The site on the putative DNA-binding transcriptional regulator AlpA, from Micromonosporaceae, posed a mixed chemical problem. Its helices and loops placed arginines and glutamines beside aliphatic and aromatic side chains, so a binder had to cover nonpolar surface without leaving buried polar groups unpaired. Variants of an antibody Fv were compared at this site, each against the best so far, called the working design. All structures and binding effects were computed from models, not measured.

Target sequence: MAVKSGALLGAHEIRIRLGNVSRQRAYQLTSRDGFPKPVADLAQGQVWLAADVDAWLAVHRPAVPG

Starting Fv: VH: QVQLQQSGPRLVRPSQTLSLTCAISGDSVTNSDIDWSWIRQSPSRGLEWLGRTFYFRFWFNDYAVSVKSRITVNPDTSRNQFTLQLNSVTPEDTALYYCAREKASEKNSKSWYFDYWGQGTLVTVSS VL: QSALTQPASVSGSPGQSITISCTGTSSDVGRDHGFNWYQQHPDKAPKVLLYEDSKRASGVSSRFSGSKSGNTASLTISGLQAEDQADYHCSSLTSKFLWVFGGGTKLTVL

The two are predicted to dock like this:
């Protein structure tokens, strides 16, 4: 199993990928059932595959806010 | 500053749907840092959280296990409000219902709390 | 009852200190998220007093303090006053972000 360079998202990268959400919102979103499972759980925090997060974002497209 | 104004019928017949509205002033229902909740209170159960809605790219919902099969919380962005629908009510649903604004606390914290509450709507479920 | 247990009532005299406990009865409550405390006077909505175990909300007197030890949160009111007579509710989140409230504690100031 190979991990591509730039294919991993840590805590900082997750917040940016989710649209610069607060730390608390990122924690809430990444903890939900249905959010991709991390590929690693390091002492520094959890790590995700960018492809998995992008797929999740693709199915959770913005509604038109009022 | 922030105010939550509740409205809705105060008497509902068993088996019908309970519907309440919470109008928001001083904030937006689409505020992505805020969750919008319904909580009820009865002498026998005390305070009981029912569910929330919040906006991130689209609308998410979370519901208490006890009511999950019967509850819907919906935003109304054009009127800057959110609603509670509770289907198939019984007399056990008689309670004082509150809407509340749920915010995350200070940075680096994994803490949330309800900083603003509506004034409450007593709903009686009776034949 | 609730997954958070509070005494049904407590009482104290003006000037005394009292403490209200709130204990999680399951491993999923009070572990990953802090405890909150709400004050509720008769015919009024609850008002947040403390969040994250011990942090006071804006405008809340320093007479209100909080602590946590294990799964038990404590609200302490020092210099008890007549206007402190109210119901007090604790709450916390489960790991799935579902709120739980304690059964409430009626404080009587004698």
């Amino acid at each position: 199993m190979a991990v591509k360079s730039g294919a991993l998202l840590g805590a900082h990268e997750i917040r940016i990928r989710l649209g610069n959400v607060s730390r608390q919102r990122a924690y809430q979103l990444t903890s939900r059932d249905g959010f991709p499972k991390p590929v690693a759980d390091l002492a520094q925090g959890q790590v995700w595959l960018a492809a998995d997060v992008d797929a999740w974002l693709a199915v959770h497209r913005p509604a038109v806010p009022g | 500053q922030v105010q939550l104004q509740q409205s809705g019928p105060r008497l509902v017949r068993p088996s019908q749907t309970l519907s309440l509205t919470c109008a928001i002033s001083g904030d937006s229902v689409t505020n992505s840092d805020i969750d919008w909740s319904w909580i009820r209170q009865s002498p026998s159960r005390g305070l009981e959280w029912l569910g929330r809605t919040f906006y991130f790219r689209f609308w998410f919902n979370d519901y208490a296990v006890s009511v999950k099969s019967r509850i819907t919380v919906n935003p109304d962005t054009s009127r800057n409000q959110f609603t509670l629908q509770l289907n198939s009510v019984t007399p056990e649903d008689t309670a004082l219902y509150y809407c509340a604004r749920e915010k995350a606390s200070e940075k680096n914290s994994k803490s949330w709390y309800f900083d603003y509450w509506g004034q409450g709507t007593l709903v009686t479920v009776s034949s | 009852q609730s997954a958070l247990t509070q005494p049904a009532s407590v009482s104290g005299s003006p000037g005394q200190s009292i403490t209200i406990s709130c204990t999680g009865t399951s491993s999923d409550v009070g572990r990953d998220h802090g405890f909150n405390w709400y004050q509720q006077h008769p015919d009024k909505a609850p008002k947040v007093l403390l969040y994250e175990d011990s942090k006071r909300a804006s405008g809340v007197s320093s007479r209100f303090s909080g602590s946590k030890s294990g799964n038990t949160a404590s609200l302490t009111i020092s210099g008890l006053q007549a206007e402190d007579q109210a119901d007090y509710h604790c709450s916390s989140l489960t790991s799935k972000f579902l709120w739980v409230f304690g059964g409430g504690t009626k404080l009587t100031v004698l």

Residues were numbered sequentially along each chain, not by an antibody scheme. In the starting model, heavy-chain CDR-H1 met target Arg25, CDR-H2 covered the region around target Leu29 and Trp56, and CDR-H3 lay against target Gln24 and Tyr27.

## Mutant 1: Ser109Asn/Lys110Glu

Heavy-chain Ser109Asn/Lys110Glu left predicted binding about the same and was not kept. Position 109 lost a marginal contact with target Gln24, while position 110 traded packing against target Tyr27 for a salt bridge to target Arg15. The pose shifted, bringing heavy-chain Trp112 against target Arg25 but removing other contacts with target Gln24 and Trp56. Gains and losses may have cancelled.

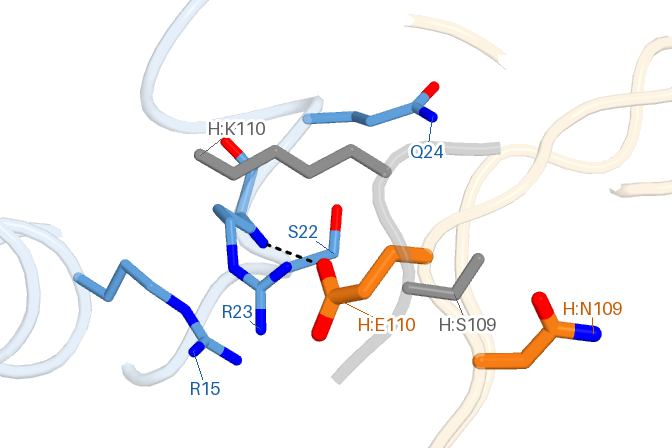
Heavy-chain Ser109Asn/Lys110Glu is shown with the old binder laid onto the new pose, old side chains gray, new ones orange, and target Arg15, Ser22, Arg23 and Gln24 blue. The close-ups each come from a single predicted structure, whose polar contacts are dashed; the text goes by what most predictions agree on, which may be fewer bonds.

## Mutant 2: Thr30Phe

Heavy-chain Thr30Phe was computed to be neutral and was set aside. Threonine had only grazed target Pro65, whereas phenylalanine packed against it. Covering this residue near the target's C-terminus apparently added little.

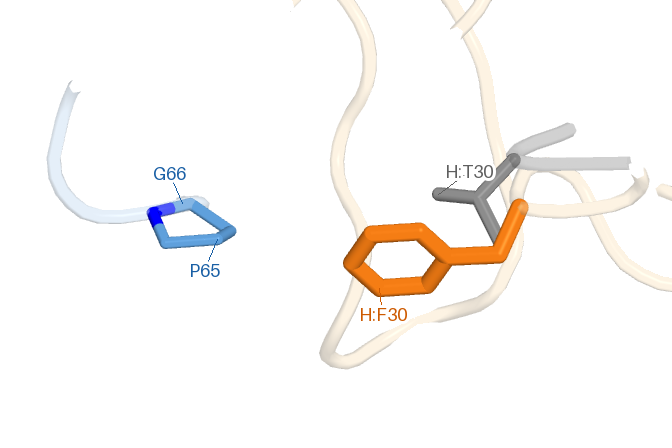
Heavy-chain Thr30Phe is shown beside target Pro65 and Gly66.

## Mutant 3: Arg57Glu/Asn108Gln

Heavy-chain Arg57Glu/Asn108Gln was predicted to weaken binding and was dropped. The CDR-H2 arginine had packed against target Leu57 and Pro62 and hydrogen-bonded to the target backbone at His60 and Ala63. The CDR-H3 asparagine had hydrogen-bonded to target Arg23. The mutant could not be placed reliably, so its contacts were unknown.

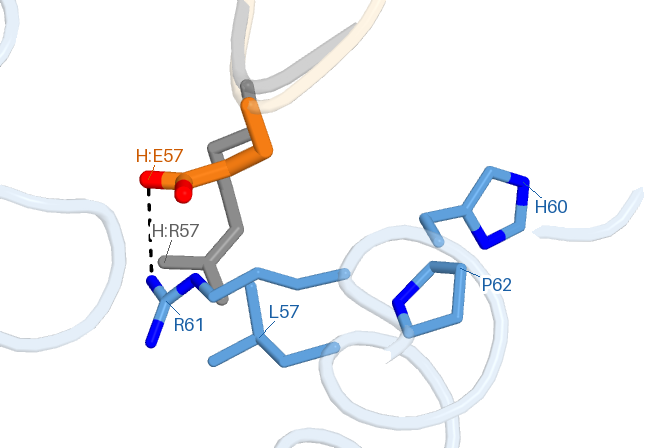
Heavy-chain Arg57Glu is shown with target Leu57, His60, Arg61 and Pro62.

## Mutant 4: Arg57Glu

Heavy-chain Arg57Glu alone was also computed to be unfavorable and was discarded, showing that this substitution sufficed for a loss. Again no dependable pose emerged. A glutamate side chain cannot donate hydrogen bonds to backbone carbonyls as arginine can, which plausibly mattered here.

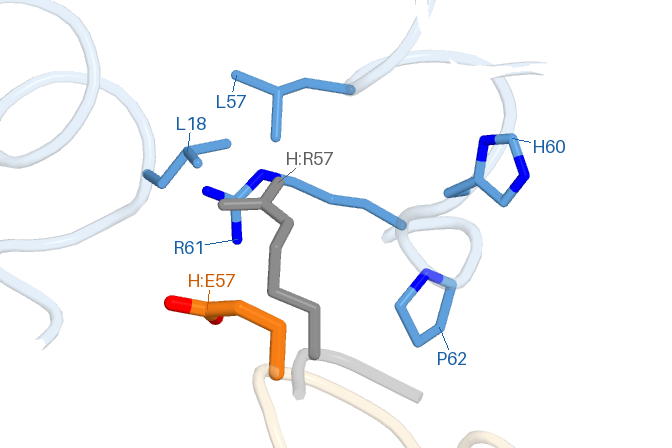
Heavy-chain Arg57Glu appears near target Leu18, Leu57, His60, Arg61 and Pro62.

## Mutant 5: Ile34Gln/Arg57Asp

Heavy-chain Ile34Gln/Arg57Asp was predicted to weaken binding, leaving the working design unchanged. The CDR-H1 isoleucine had hydrogen-bonded to target Arg25 through its backbone, but the mutant's placement was too uncertain to tell whether that bond survived. The result was consistent with a poor fit for acids at heavy-chain position 57, although the glutamine may have contributed.

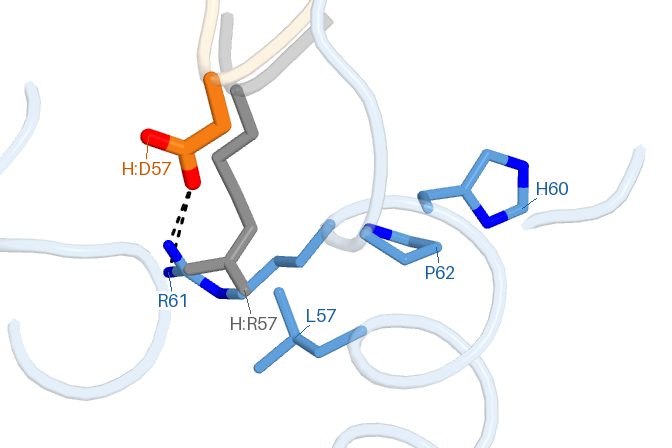
Heavy-chain Arg57Asp is shown with target Leu57, His60, Arg61 and Pro62.

## Mutant 6: Thr30Ile/Lys107Arg

Heavy-chain Thr30Ile/Lys107Arg made no appreciable difference to predicted binding and was not adopted. Isoleucine lost the faint contact with target Pro65, and arginine merely brushed target Gln24, much as lysine had. Both positions appeared peripheral, and a new hydrogen bond between light-chain His33 and target Tyr27 brought no evident net gain.

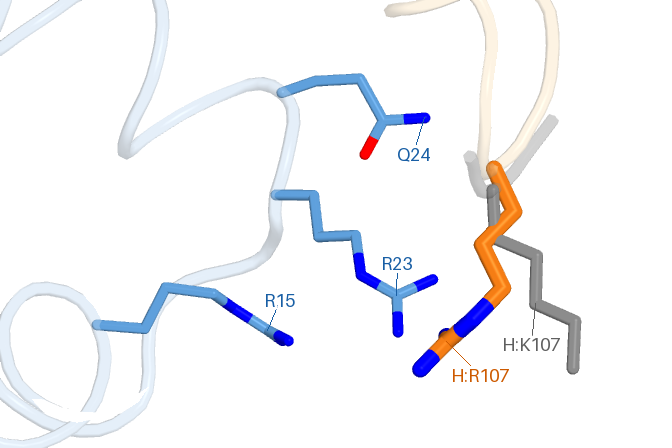
Heavy-chain Lys107Arg is shown near target Arg15, Arg23 and Gln24.

## Mutant 7: Phe60Ile

Heavy-chain Phe60Ile was computed to be neutral, so phenylalanine stayed. Its ring had packed against target Leu29, Arg32, Trp56 and His60, whereas isoleucine scarcely reached the first two. Elsewhere, light-chain His33 gained packing against target Tyr27. The ring may have contributed less than its extensive contacts suggested.

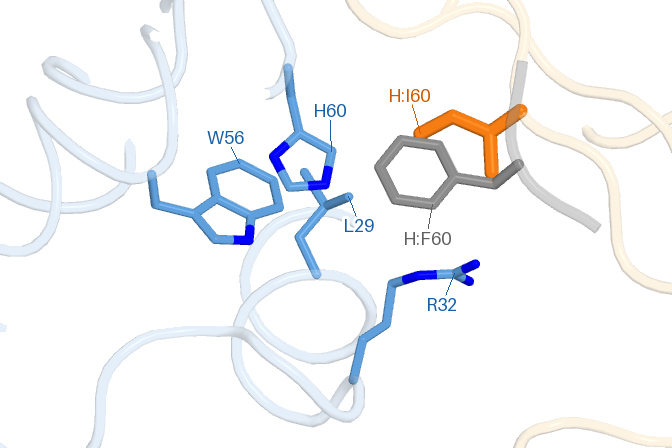
Heavy-chain Phe60Ile is shown among target Leu29, Arg32, Trp56 and His60.

## Mutant 8: Phe54Asp/Phe97His

Heavy-chain Phe54Asp with light-chain Phe97His was computed to be unfavorable and was rejected. The heavy-chain ring had covered target Arg25, Gln28 and Leu29, and the light-chain ring target Tyr27, Gln28 and Ser31. No trustworthy pose was obtained. More polar side chains probably covered this helix less well, though their effects could not be separated.

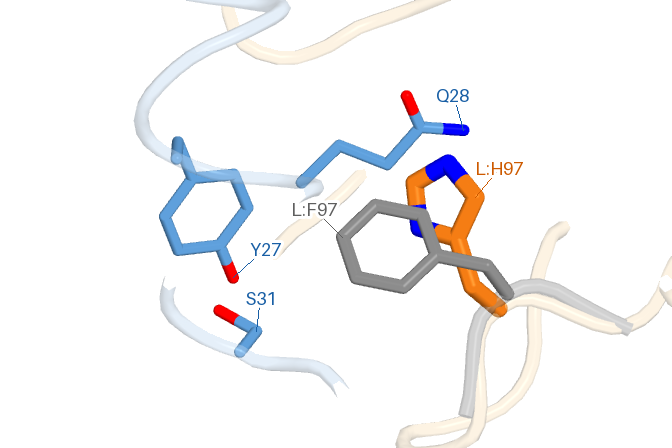
Light-chain Phe97His is shown with target Tyr27, Gln28 and Ser31, the mutant laid onto the earlier design's pose.

## Mutant 9: Phe60Gln/Lys107Tyr

Heavy-chain Phe60Gln/Lys107Tyr was predicted to strengthen binding and became the working design. Glutamine replaced the ring's packing with a hydrogen bond to target His60. Tyrosine made no persistent contact where lysine had skimmed target Arg23 and Gln24.

The pose also shifted. Heavy-chain Phe54 reached target Arg32, heavy-chain Phe56 reached target His60, and heavy-chain Arg57 hydrogen-bonded to the backbone of target Leu57, while some contacts with target Gln24 and Gln28 disappeared. An amide may have suited the polar edge of this patch better than phenylalanine or isoleucine, but neither substitution was tested alone.

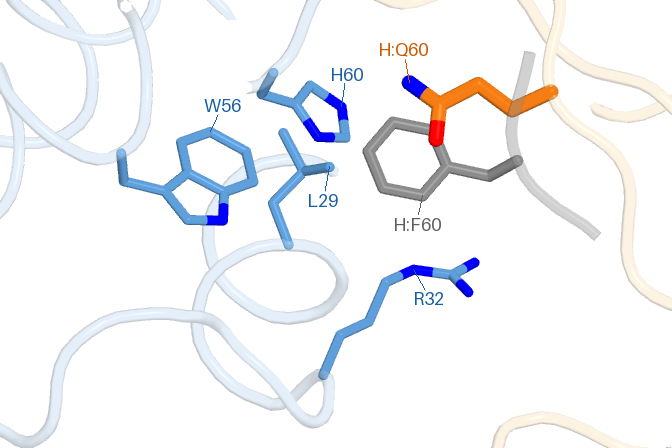
Heavy-chain Phe60Gln is shown among target Leu29, Arg32, Trp56 and His60.

## Mutant 10: Phe56Tyr

Heavy-chain Phe56Tyr was computed to be favorable and was carried forward. The CDR-H2 ring kept its packing against target Leu18, Val21, Leu29, Trp56 and His60 and added a hydrogen bond to the backbone of target Leu18. Heavy-chain Phe54 also regained contact with target Gln28. The hydroxyl probably helped by pairing with a backbone group in a largely nonpolar pocket without sacrificing the aromatic fit.

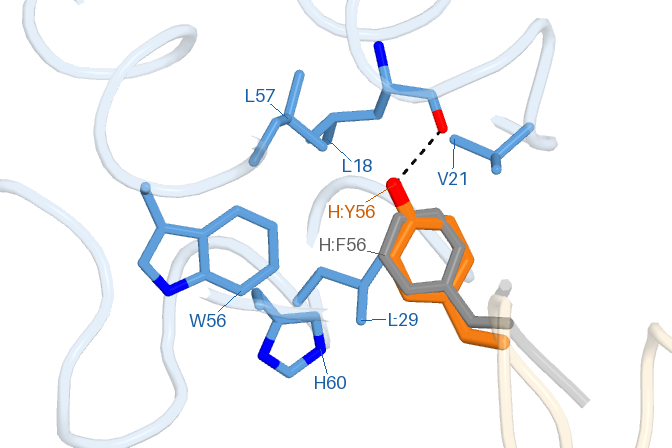
Heavy-chain Phe56Tyr is shown with target Leu18, Val21, Leu29, Trp56, Leu57 and His60.

## Mutant 11: Ser109Pro

Heavy-chain Ser109Pro was predicted to strengthen binding and joined the working design. By this stage the CDR-H3 serine packed against target Arg23 and Gln24, and proline extended that coverage to target Tyr27. Heavy-chain Asp33 gained a hydrogen bond to target Ser22, while heavy-chain Ser105 lost a backbone hydrogen bond to target Gln24. Proline's ring may have both supplied nonpolar surface and held the loop in a suitable shape.

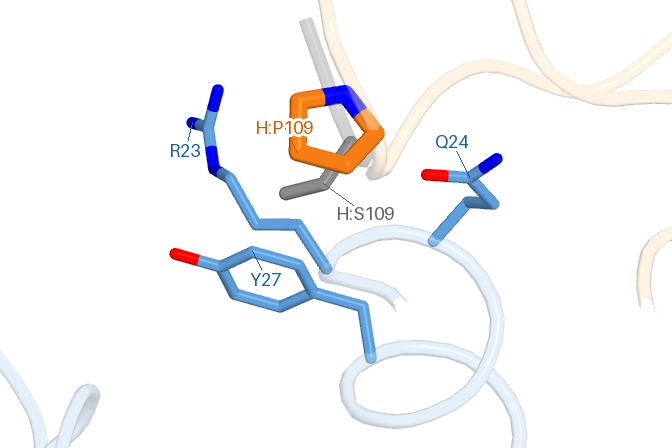
Heavy-chain Ser109Pro is shown beside target Arg23, Gln24 and Tyr27.

## Mutant 12: Asp33Gln

Heavy-chain Asp33Gln was computed to be unfavorable, and aspartate was retained. The hydrogen bond to target Ser22 gave way to a glancing contact with target Arg25, although heavy-chain Ser105 recovered its bond to target Gln24. The shorter, negatively charged side chain probably better matched a serine lying among arginines.

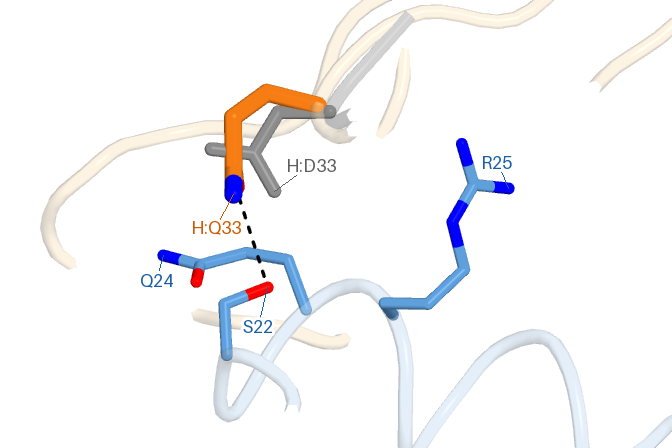
Heavy-chain Asp33Gln is shown near target Ser22, Gln24 and Arg25.

## Mutant 13: Phe54Gly

Heavy-chain Phe54Gly was predicted to weaken binding greatly and was discarded. Phenylalanine had lain across target Arg25, Gln28, Leu29 and Arg32, and without it the complex could not be modelled with confidence. Glycine presumably left this central surface uncovered and may also have loosened CDR-H2.

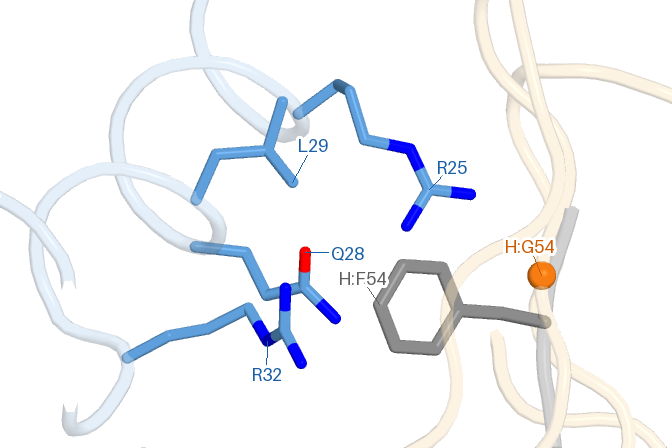
Heavy-chain Phe54Gly is shown with target Arg25, Gln28, Leu29 and Arg32.

## Mutant 14: Gln60Phe/Trp112Leu

Heavy-chain Gln60Phe/Trp112Leu was computed to be strongly unfavorable and was not kept. Phenylalanine recovered its original packing at the expense of the hydrogen bonds that glutamine by then made to target Arg32 and His60. Leucine kept tryptophan's contact with target Gln24 but not with target Gln28. Heavy-chain Phe54 also lost target Gln28 and Leu29, and the bond to target Ser22 disappeared. The disruption thus seemed to spread, and either substitution could have caused it.

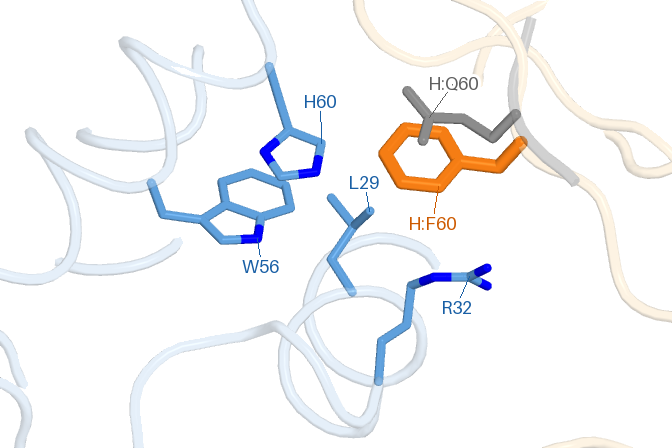
Heavy-chain Gln60Phe is shown among target Leu29, Arg32, Trp56 and His60.

## Mutant 15: Phe58Tyr

With heavy-chain Phe58Tyr, predicted binding was essentially unchanged, and the working design stood. Both rings packed against target His60, Arg61 and Pro62. Unlike the hydroxyl at heavy-chain position 56, this one found no hydrogen-bond partner on the target, which may explain the different outcomes.

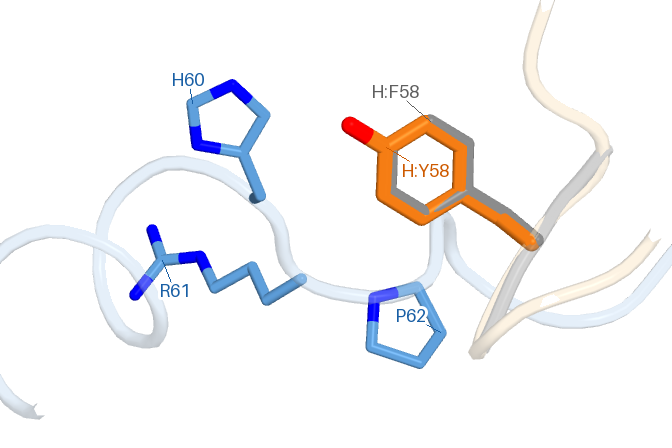
Heavy-chain Phe58Tyr is shown beside target His60, Arg61 and Pro62.

## Mutant 16: Ser32Trp/Pro109Ala

Heavy-chain Ser32Trp/Pro109Ala was predicted to weaken binding sharply and was dropped. Tryptophan preserved serine's backbone hydrogen bond to target Arg25 and added packing against target Val21. Alanine kept contact with target Arg23 and Gln24 but not target Tyr27. These modest changes did not explain so large a loss, which might have reflected a more flexible CDR-H3 or crowding in CDR-H1.

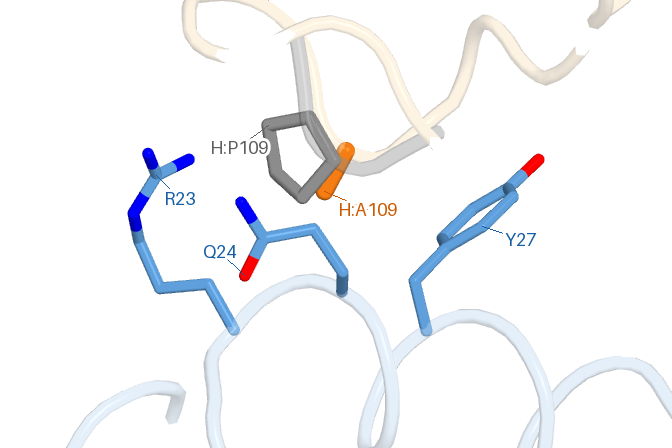
Heavy-chain Pro109Ala is shown with target Arg23, Gln24 and Tyr27.

## Mutant 17: Pro109Leu/His33Gln

Heavy-chain Pro109Leu with light-chain His33Gln was computed to be highly unfavorable and was rejected. Leucine held on to target Tyr27 but lost target Arg23 and Gln24, and the light-chain substitution removed a tenuous contact with target Ser31. Despite some gains elsewhere, heavy-chain Asp33, Phe58 and Trp112 lost contact with target Ser22, Pro62 and Gln28, respectively. Removal of the proline was a plausible cause, but it was not isolated.

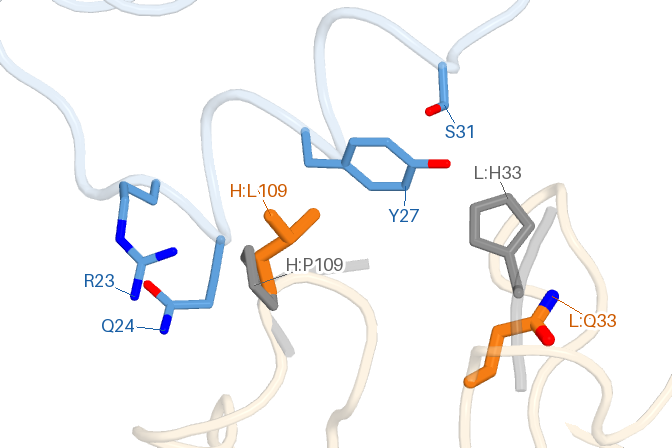
Heavy-chain Pro109Leu and light-chain His33Gln are shown with target Arg23, Gln24, Tyr27 and Ser31.

## Mutant 18: Ser32Asp/Phe54Asp

Heavy-chain Ser32Asp/Phe54Asp was predicted to weaken binding severely and was not adopted. Both original residues had contacted target Arg25, serine through its backbone and phenylalanine by packing, and the mutant had no reliable placement. Together with the other replacements of heavy-chain Phe54, this suggested that negative charge could not stand in for the ring, even beside target arginines.

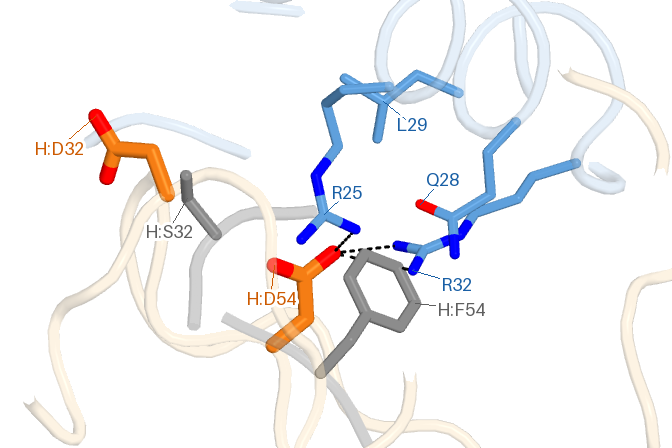
Heavy-chain Ser32Asp/Phe54Asp is shown with target Arg25, Gln28, Leu29 and Arg32.

## What the predictions favored

The best design in the series carried heavy-chain Phe56Tyr/Phe60Gln/Lys107Tyr/Ser109Pro. It was predicted to bind far more strongly than the starting Fv, and its interface was modelled with confidence.

Final Fv: VH: QVQLQQSGPRLVRPSQTLSLTCAISGDSVTNSDIDWSWIRQSPSRGLEWLGRTFYYRFWQNDYAVSVKSRITVNPDTSRNQFTLQLNSVTPEDTALYYCAREKASEYNPKSWYFDYWGQGTLVTVSS VL: QSALTQPASVSGSPGQSITISCTGTSSDVGRDHGFNWYQQHPDKAPKVLLYEDSKRASGVSSRFSGSKSGNTASLTISGLQAEDQADYHCSSLTSKFLWVFGGGTKLTVL

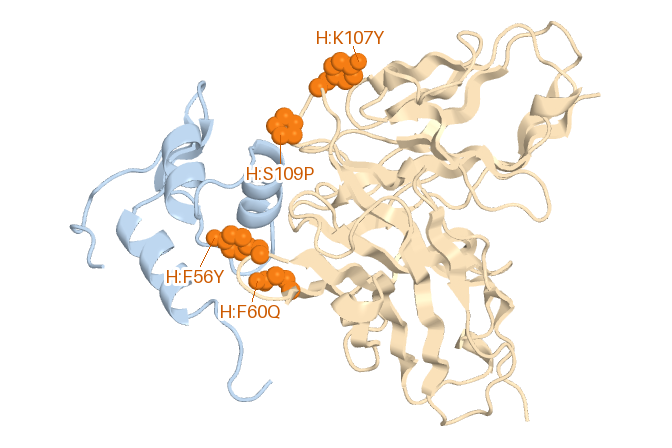
The whole final complex is shown with the target pale blue, the binder pale orange and the side chains that differ from the start as orange spheres.

The predictions favored an aromatic core in CDR-H2. Heavy-chain Phe54 covered the target helix from Arg25 to Arg32, and heavy-chain Tyr56 combined nonpolar packing with a hydrogen bond to the backbone of target Leu18. Beside them, heavy-chain Arg57 bonded to the target backbone, and either phenylalanine or tyrosine served at heavy-chain position 58. In CDR-H3, the preferred arrangement placed heavy-chain Pro109 against target Arg23, Gln24 and Tyr27. Heavy-chain Trp112 and light-chain Phe97 added rings around target Gln28, although neither was varied alone.

Around this core, the favored side chains were polar and matched to specific partners. Heavy-chain Asp33 bonded to target Ser22, and heavy-chain Gln60, supported only by paired substitutions, bonded to target Arg32 and His60. Salt bridges, modelled but never probed, joined heavy-chain Asp35 to target Arg25, heavy-chain Asp62 to target Arg32, and light-chain Lys96 to target Asp33.

In the heavy chain, the predictions argued against removing the ring at position 54, placing an acid at 57 or exchanging Asp33 for glutamine, and, less directly, against replacing Pro109 or shrinking Trp112. Extra nonpolar bulk at peripheral position 30 offered no computed benefit. Although the site was rich in arginine, the predictions favored acidic side chains only where they had a partner and displaced no core packing or backbone hydrogen bond.